Scientist: Which surface does the binder cover on Crl, the sigma factor-binding protein from Pseudaeromonas? Here are the starting sequences.

Target: MSAMHPNGRHTQDAFMQLGPYLRPEQSDSQRYFFDCLEVCLNLKHEPELREFWGWWLELTPCDSGFAMKSEFGLFSKEGIWEACTPPAKHKAALGASRQQFLGRLEALLTKWQMALVESRPAPASQPDEQPSAEPA

Binder: SPSRKEIVEAMKIIFQEVVKEYPDLSKDELLILFLKYALEVLKDVDSDKVYNYAQRLFIHFYELYRQ

This is the structural model for those sequences.
Amino acid sequence: MSAMHPNGRHTQDAFMQLGPYLRPEQSDSQRYFFDCLEVCLNLKHEPELREFWGWWLELTPCDSGFAMKSEFGLFSKEGIWEACTPPAKHKAALGASRQQFLGRLEALLTKWQMALVESRPAPASQPDEQPSAEPA
Amino acid sequence: SPSRKEIVEAMKIIFQEVVKEYPDLSKDELLILFLKYALEVLKDVDSDKVYNYAQRLFIHFYELYRQ
Repeated sequence: MSAMHPNGRHTQDAFMQLGPYLRPEQSDSQRYFFDCLEVCLNLKHEPELREFWGWWLELTPCDSGFAMKSEFGLFSKEGIWEACTPPAKHKAALGASRQQFLGRLEALLTKWQMALVESRPAPASQPDEQPSAEPA
Repeated sequence: SPSRKEIVEAMKIIFQEVVKEYPDLSKDELLILFLKYALEVLKDVDSDKVYNYAQRLFIHFYELYRQ
């Protein structure tokens, strides 16, 4: 059964109620972008220039509800997410933070009779999609 | 357009007003309001830049506040 998606304003308002993570300038009815800063890398820097380990998450509508992509990474002082693997000592806190958000998101989507589906294929099921890109 | 120090000072004032007006709100609810007011006060600054500074500054201000 295809999901009945609410209109974009109603969806955005509901997603804003899940927490302070939605970025409205990077979101519209075709995709919703969230991020969260958790662990400061450089406390000795001025507060507005500090960098953080955290996560981002992107939702795109699909037939069953929303497809999801998410990564842990580094929020740089330039305000750009960089694909850096967080130190192992922070992975539990980062995972817990994102899981708390995911729990609220899943509860909301369940009320809408929608599923949350990972959009990234499982690595074992996906052939190398980088065709002539150089091997390492 | 405002300097980095002017942005920081404005956000400090916004944080102080938000926690004074809404002392019973959770951290997440305070951040939501803080972001809303930061965008309103700094409407002549790129909104992504406002969000970036606001997230970092809120973490700092909130740590001080809860002590």

Colleague: This helical minibinder lies across a patch of strands and the neighbouring loops and helices. The patch includes the target's P20, L37, F52 and F75, with charged residues such as R23, E25 and E48 around them. All the structures are computed, and every effect on binding reflects how a model rates the interface, with nothing measured.

Scientist: What does D48E do in the binder's third helix?

Colleague: Predicted affinity is essentially unchanged. D48 only grazes the target's E25 and Q26, and the longer glutamate just brushes Q26. The starting design remains the running best.

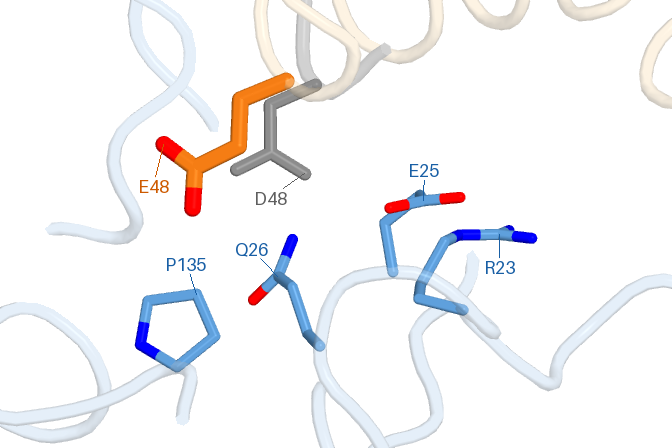
D48E near target R23, E25 and Q26, with the old side chain gray, the new one orange and target residues blue. The close-ups each come from a single predicted structure, whose polar contacts are dashed; the text follows the consensus of the predictions, so the two can differ.

Scientist: And L64E, near the end of that helix?

Colleague: It is a poorer predicted binder. Neither side chain touches the target consistently, so the contacts don't explain the loss.

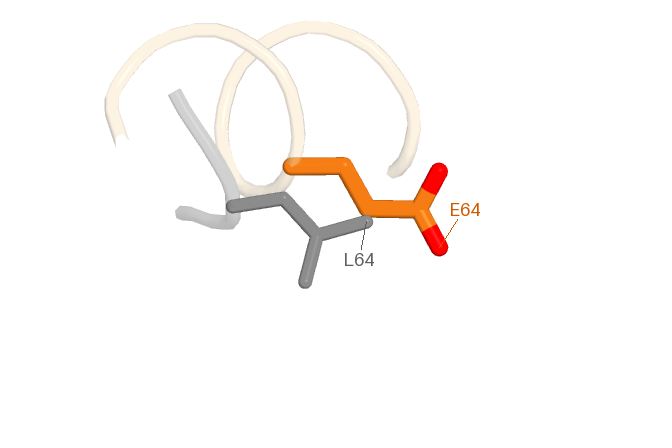
L64E, with no target residue close enough to be drawn.

Scientist: How about R56F, in the middle of the same helix?

Colleague: Predicted binding is far weaker. R56 rests against the target's F52 and F75 and hydrogen-bonds to the backbone of E48, R50, S76 and K77. With phenylalanine, the model cannot place the binder reliably, probably because the ring cannot supply those bonds.

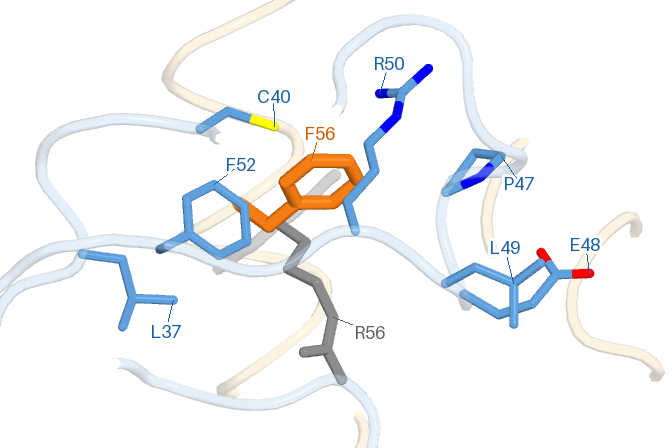
R56F near target P47, E48, R50 and F52.

Scientist: What happens with I32E in the second helix?

Colleague: Predicted affinity is much lower. Isoleucine sits against the target's G19 and P20, whereas glutamate leaves the binding arrangement uncertain. Burying a charge against that glycine and proline is likely to be costly.

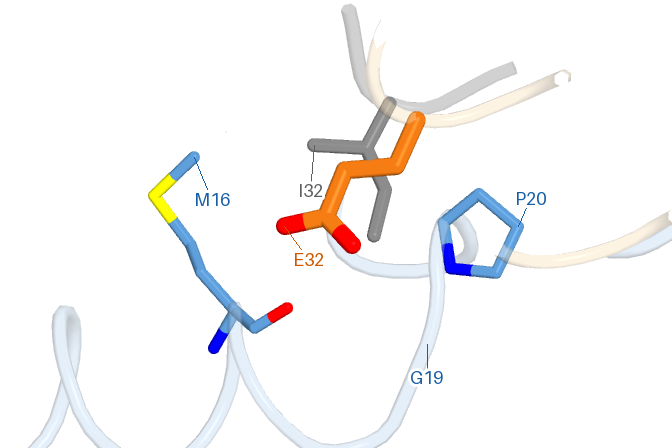
I32E near target M16, G19 and P20.

Scientist: And R4V in the first helix?

Colleague: That design is a far poorer predicted binder. R4 lies along the target's E48 and L49 and forms a salt bridge with E48. Short, neutral valine gives no dependable placement, suggesting that this arrangement relies on arginine's reach or charge.

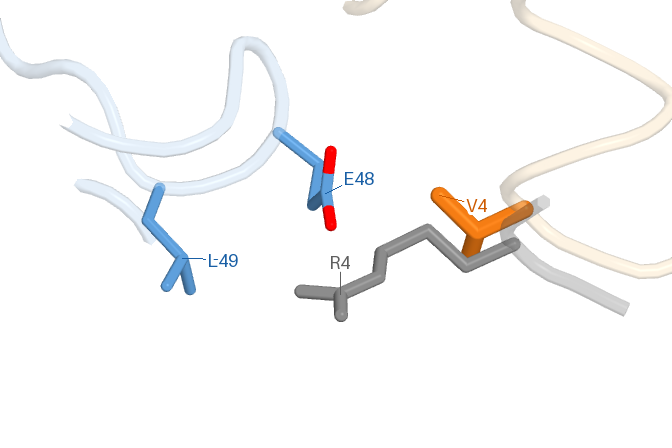
R4V near target E48 and L49.

Scientist: What does D48N do to the starting design?

Colleague: Predicted binding stays about level. Asparagine skims the target's E25 and Q26 just as aspartate does, though binder R56 loses its packing against target R50. The charge at 48 seems to matter little in this arrangement, and the mutation is not kept.

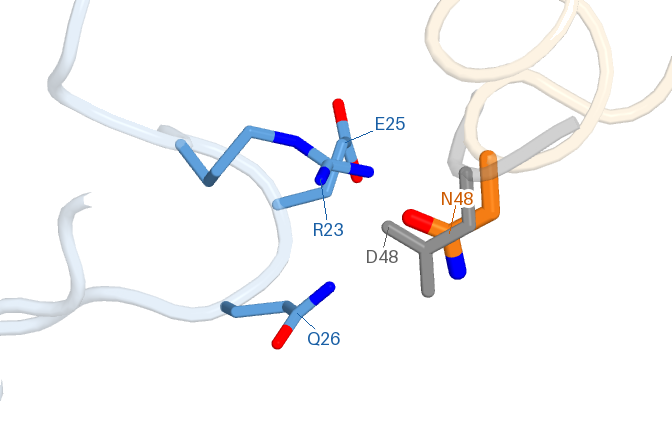
D48N near target R23, E25 and Q26.

Scientist: How does L57D fare in the third helix?

Colleague: Predicted affinity is higher, making this the running best. Leucine packs against the target's P47 and E48, while aspartate only brushes R50, and the binder shifts. Its R4 loses the E48 salt bridge and the contact with L49, and its V8 moves from E48 to P47. Binder K27 now pairs with target E38, and binder D28 hydrogen-bonds to target Y21. The gain probably comes from this repositioning, since D57 itself touches so little.

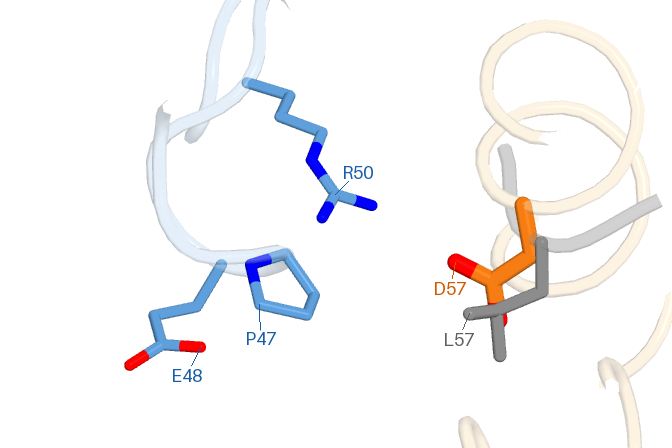
L57D near target P47, E48 and R50.

Scientist: What about D48E, now with D57 in place?

Colleague: Predicted binding is much weaker. In the shifted binder, D48 forms a salt bridge with the target's R23 and a hydrogen bond to Q26. Glutamate loses both and keeps only the packing on E25, while binder L64 loses a contact with target L43. Side-chain length appears to matter once this position has partners to fit.

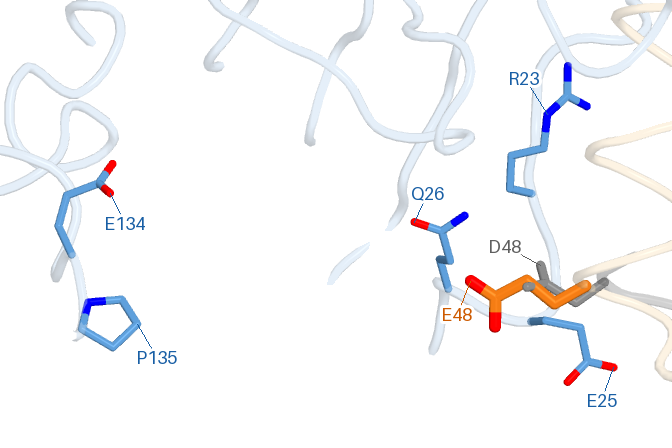
D48E near target R23, E25 and Q26.

Scientist: And L31H in the second helix?

Colleague: Predicted affinity is far lower. Both side chains lie against the target's P20, but polar histidine may suit the proline ring less well. Elsewhere, binder D28 and N52 lose their packing on target Y21 and F75, and binder D48 comes close to the like-charged target E25.

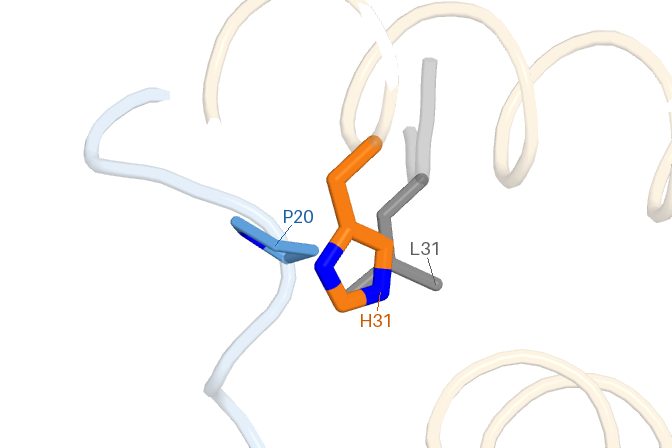
L31H beside target P20.

Scientist: How does R56K compare with the running best?

Colleague: It is a poorer predicted binder. Lysine keeps arginine's packing on the target's F52 and F75, and binder D48 and N52 even gain hydrogen bonds to target R23. However, binder E63 and L64 lose contact with target C40 and L43. Charge alone seems insufficient, and arginine's broad, flat tip may seat the helix better.

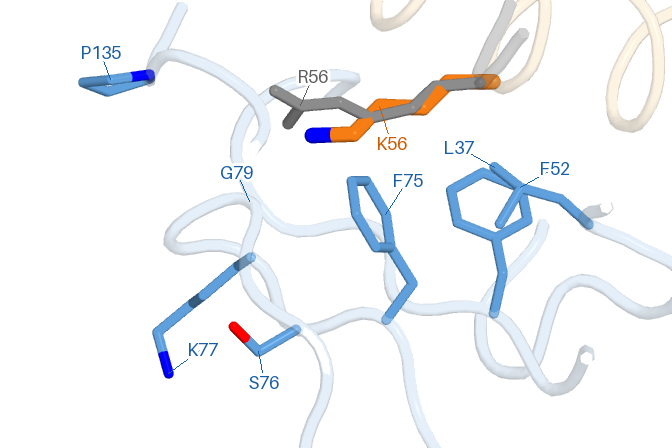
R56K near target L37, F52 and F75.

Scientist: What about R66I, at the binder's C-terminal end?

Colleague: The mutation makes predicted binding far weaker. Neither residue has a lasting contact with the target. Binder L64 loses its packing on target L43, but that hardly accounts for so large a change.

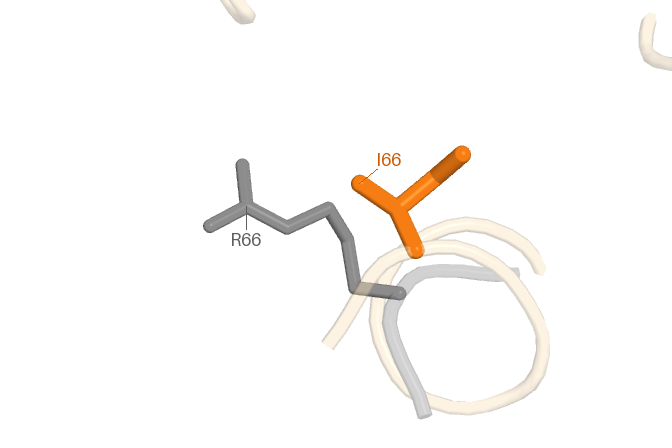
R66I, with no target residue close enough to be drawn.

Scientist: What does N52T do in the third helix?

Colleague: It gives a much lower predicted affinity. Asparagine leans on the target's F75, and threonine trades that for a hydrogen bond to R23. Threonine's branching near the backbone may fit this helical position poorly.

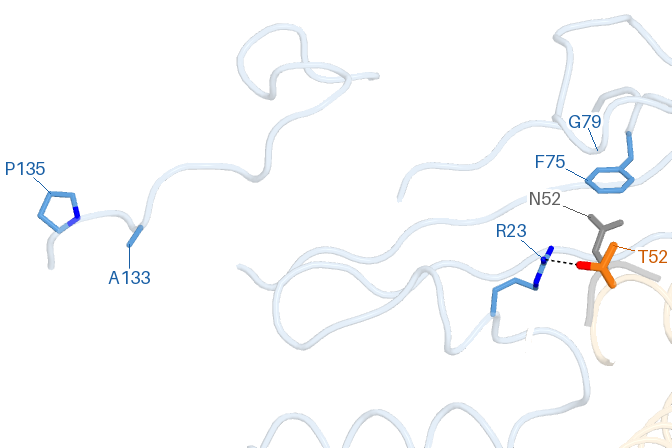
N52T near target R23, F75 and G79.

Scientist: And Y51F, next door?

Colleague: That is a much poorer predicted binder. Tyrosine packs against the target's P24, and phenylalanine touches both P24 and R23, while binder L64 loses target L43. The hydroxyl seems to matter, although the contacts don't show why.

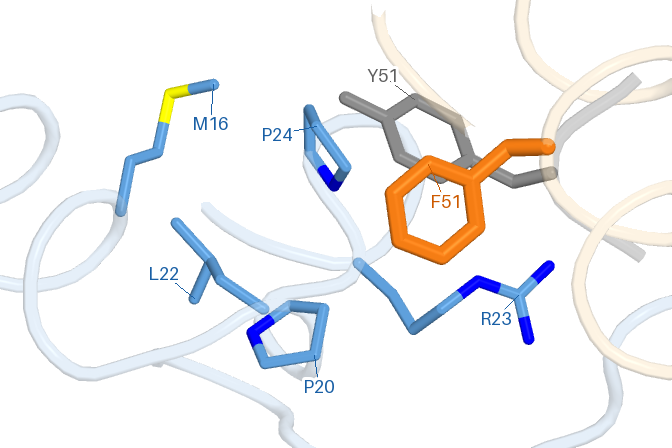
Y51F near target P20, R23 and P24.

Scientist: How about Q55K, one turn along?

Colleague: Predicted binding is far stronger, and this becomes the running best, with D57 retained. Glutamine hydrogen-bonds to the target's D35 and rests on L37. Lysine keeps the L37 contact, forms a salt bridge with D35 and hydrogen-bonds to the backbone of P20 and D35. Its amine appears well matched to that cluster of oxygens, despite the positive R23 nearby. Binder D48 and N52 also gain hydrogen bonds to R23, and binder R56 bonds to the target's P47 backbone. Binder D28 and L35 give up packing on target Y21 and P20.

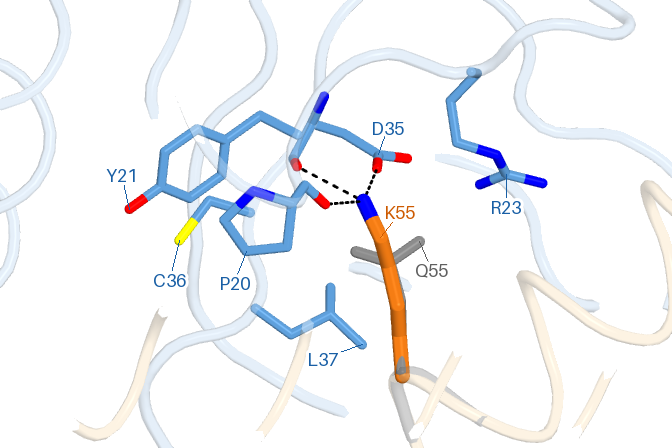
Q55K near target P20, R23, D35 and L37.

Scientist: What happens with S47A, at the start of the third helix?

Colleague: Predicted affinity is lower. Serine hydrogen-bonds to the target's E25, while alanine merely touches it. The missing hydroxyl is the likely reason.

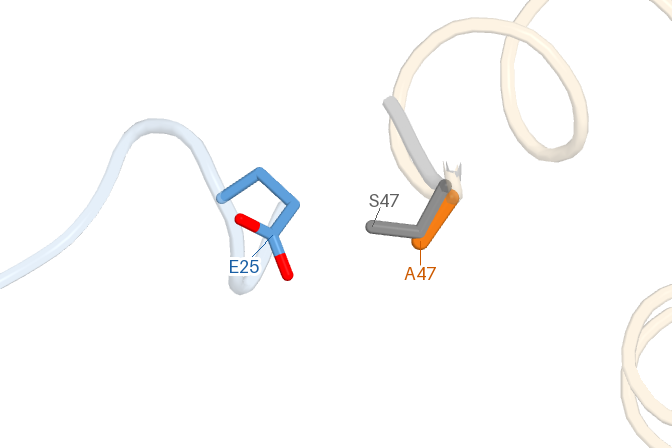
S47A beside target E25.

Scientist: And D57L, restoring the original leucine?

Colleague: With leucine, predicted binding is weaker. Aspartate's light touch on the target's R50 gives way to packing on P47 and E48, and binder R4 and V8 return to E48. Binder K27 loses its salt bridge with target E38, and binder D48 loses its backbone bond to target R23. This supports the idea that position 57 selects how the binder sits.

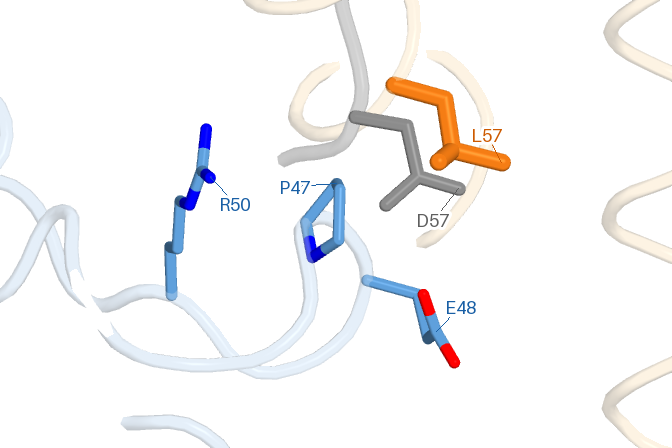
D57L near target P47, E48 and R50.

Scientist: Which design is best overall?

Colleague: The one carrying L57D and Q55K. It is a far better predicted binder than the starting design, and its interface is modelled with confidence.

Final binder: SPSRKEIVEAMKIIFQEVVKEYPDLSKDELLILFLKYALEVLKDVDSDKVYNYAKRDFIHFYELYRQ

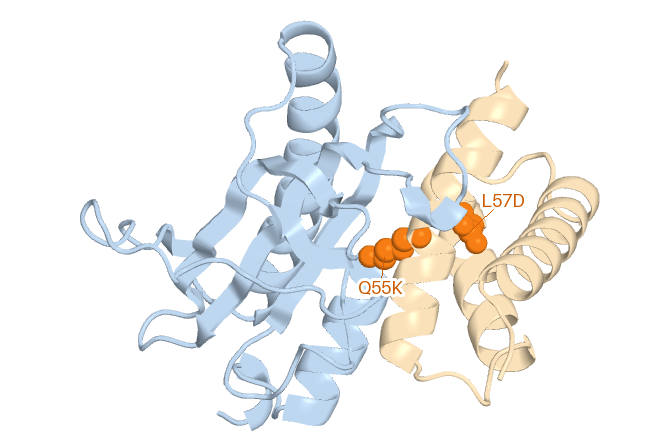
The final complex, with the target pale blue, the binder pale orange and the side chains of K55 and D57 as orange spheres.

Scientist: So what does this target want from a binder?

Colleague: The predictions favor nonpolar side chains at binder positions 31 and 32 over the target's P20, lysine at 55 facing D35, and arginine at 56 against F52 and F75. Along the target loop from R23 to Q26, they favor the binder's S47, D48, Y51 and N52. Aspartate at 57 is preferred to leucine, apparently because it lets binder K27 and D28 reach target E38 and Y21. Binder I59, H60 and E63 extend the interface over target L37, R50 and L43, though their importance is untested.

The predictions argue against polar groups over P20, valine in place of binder R4 in the starting arrangement, and loss of the hydroxyls at 47 and 51. Even mild swaps at 48, 52 and 56 lower predicted affinity in the shifted arrangement, and positions 64 and 66 call for caution despite making little direct contact.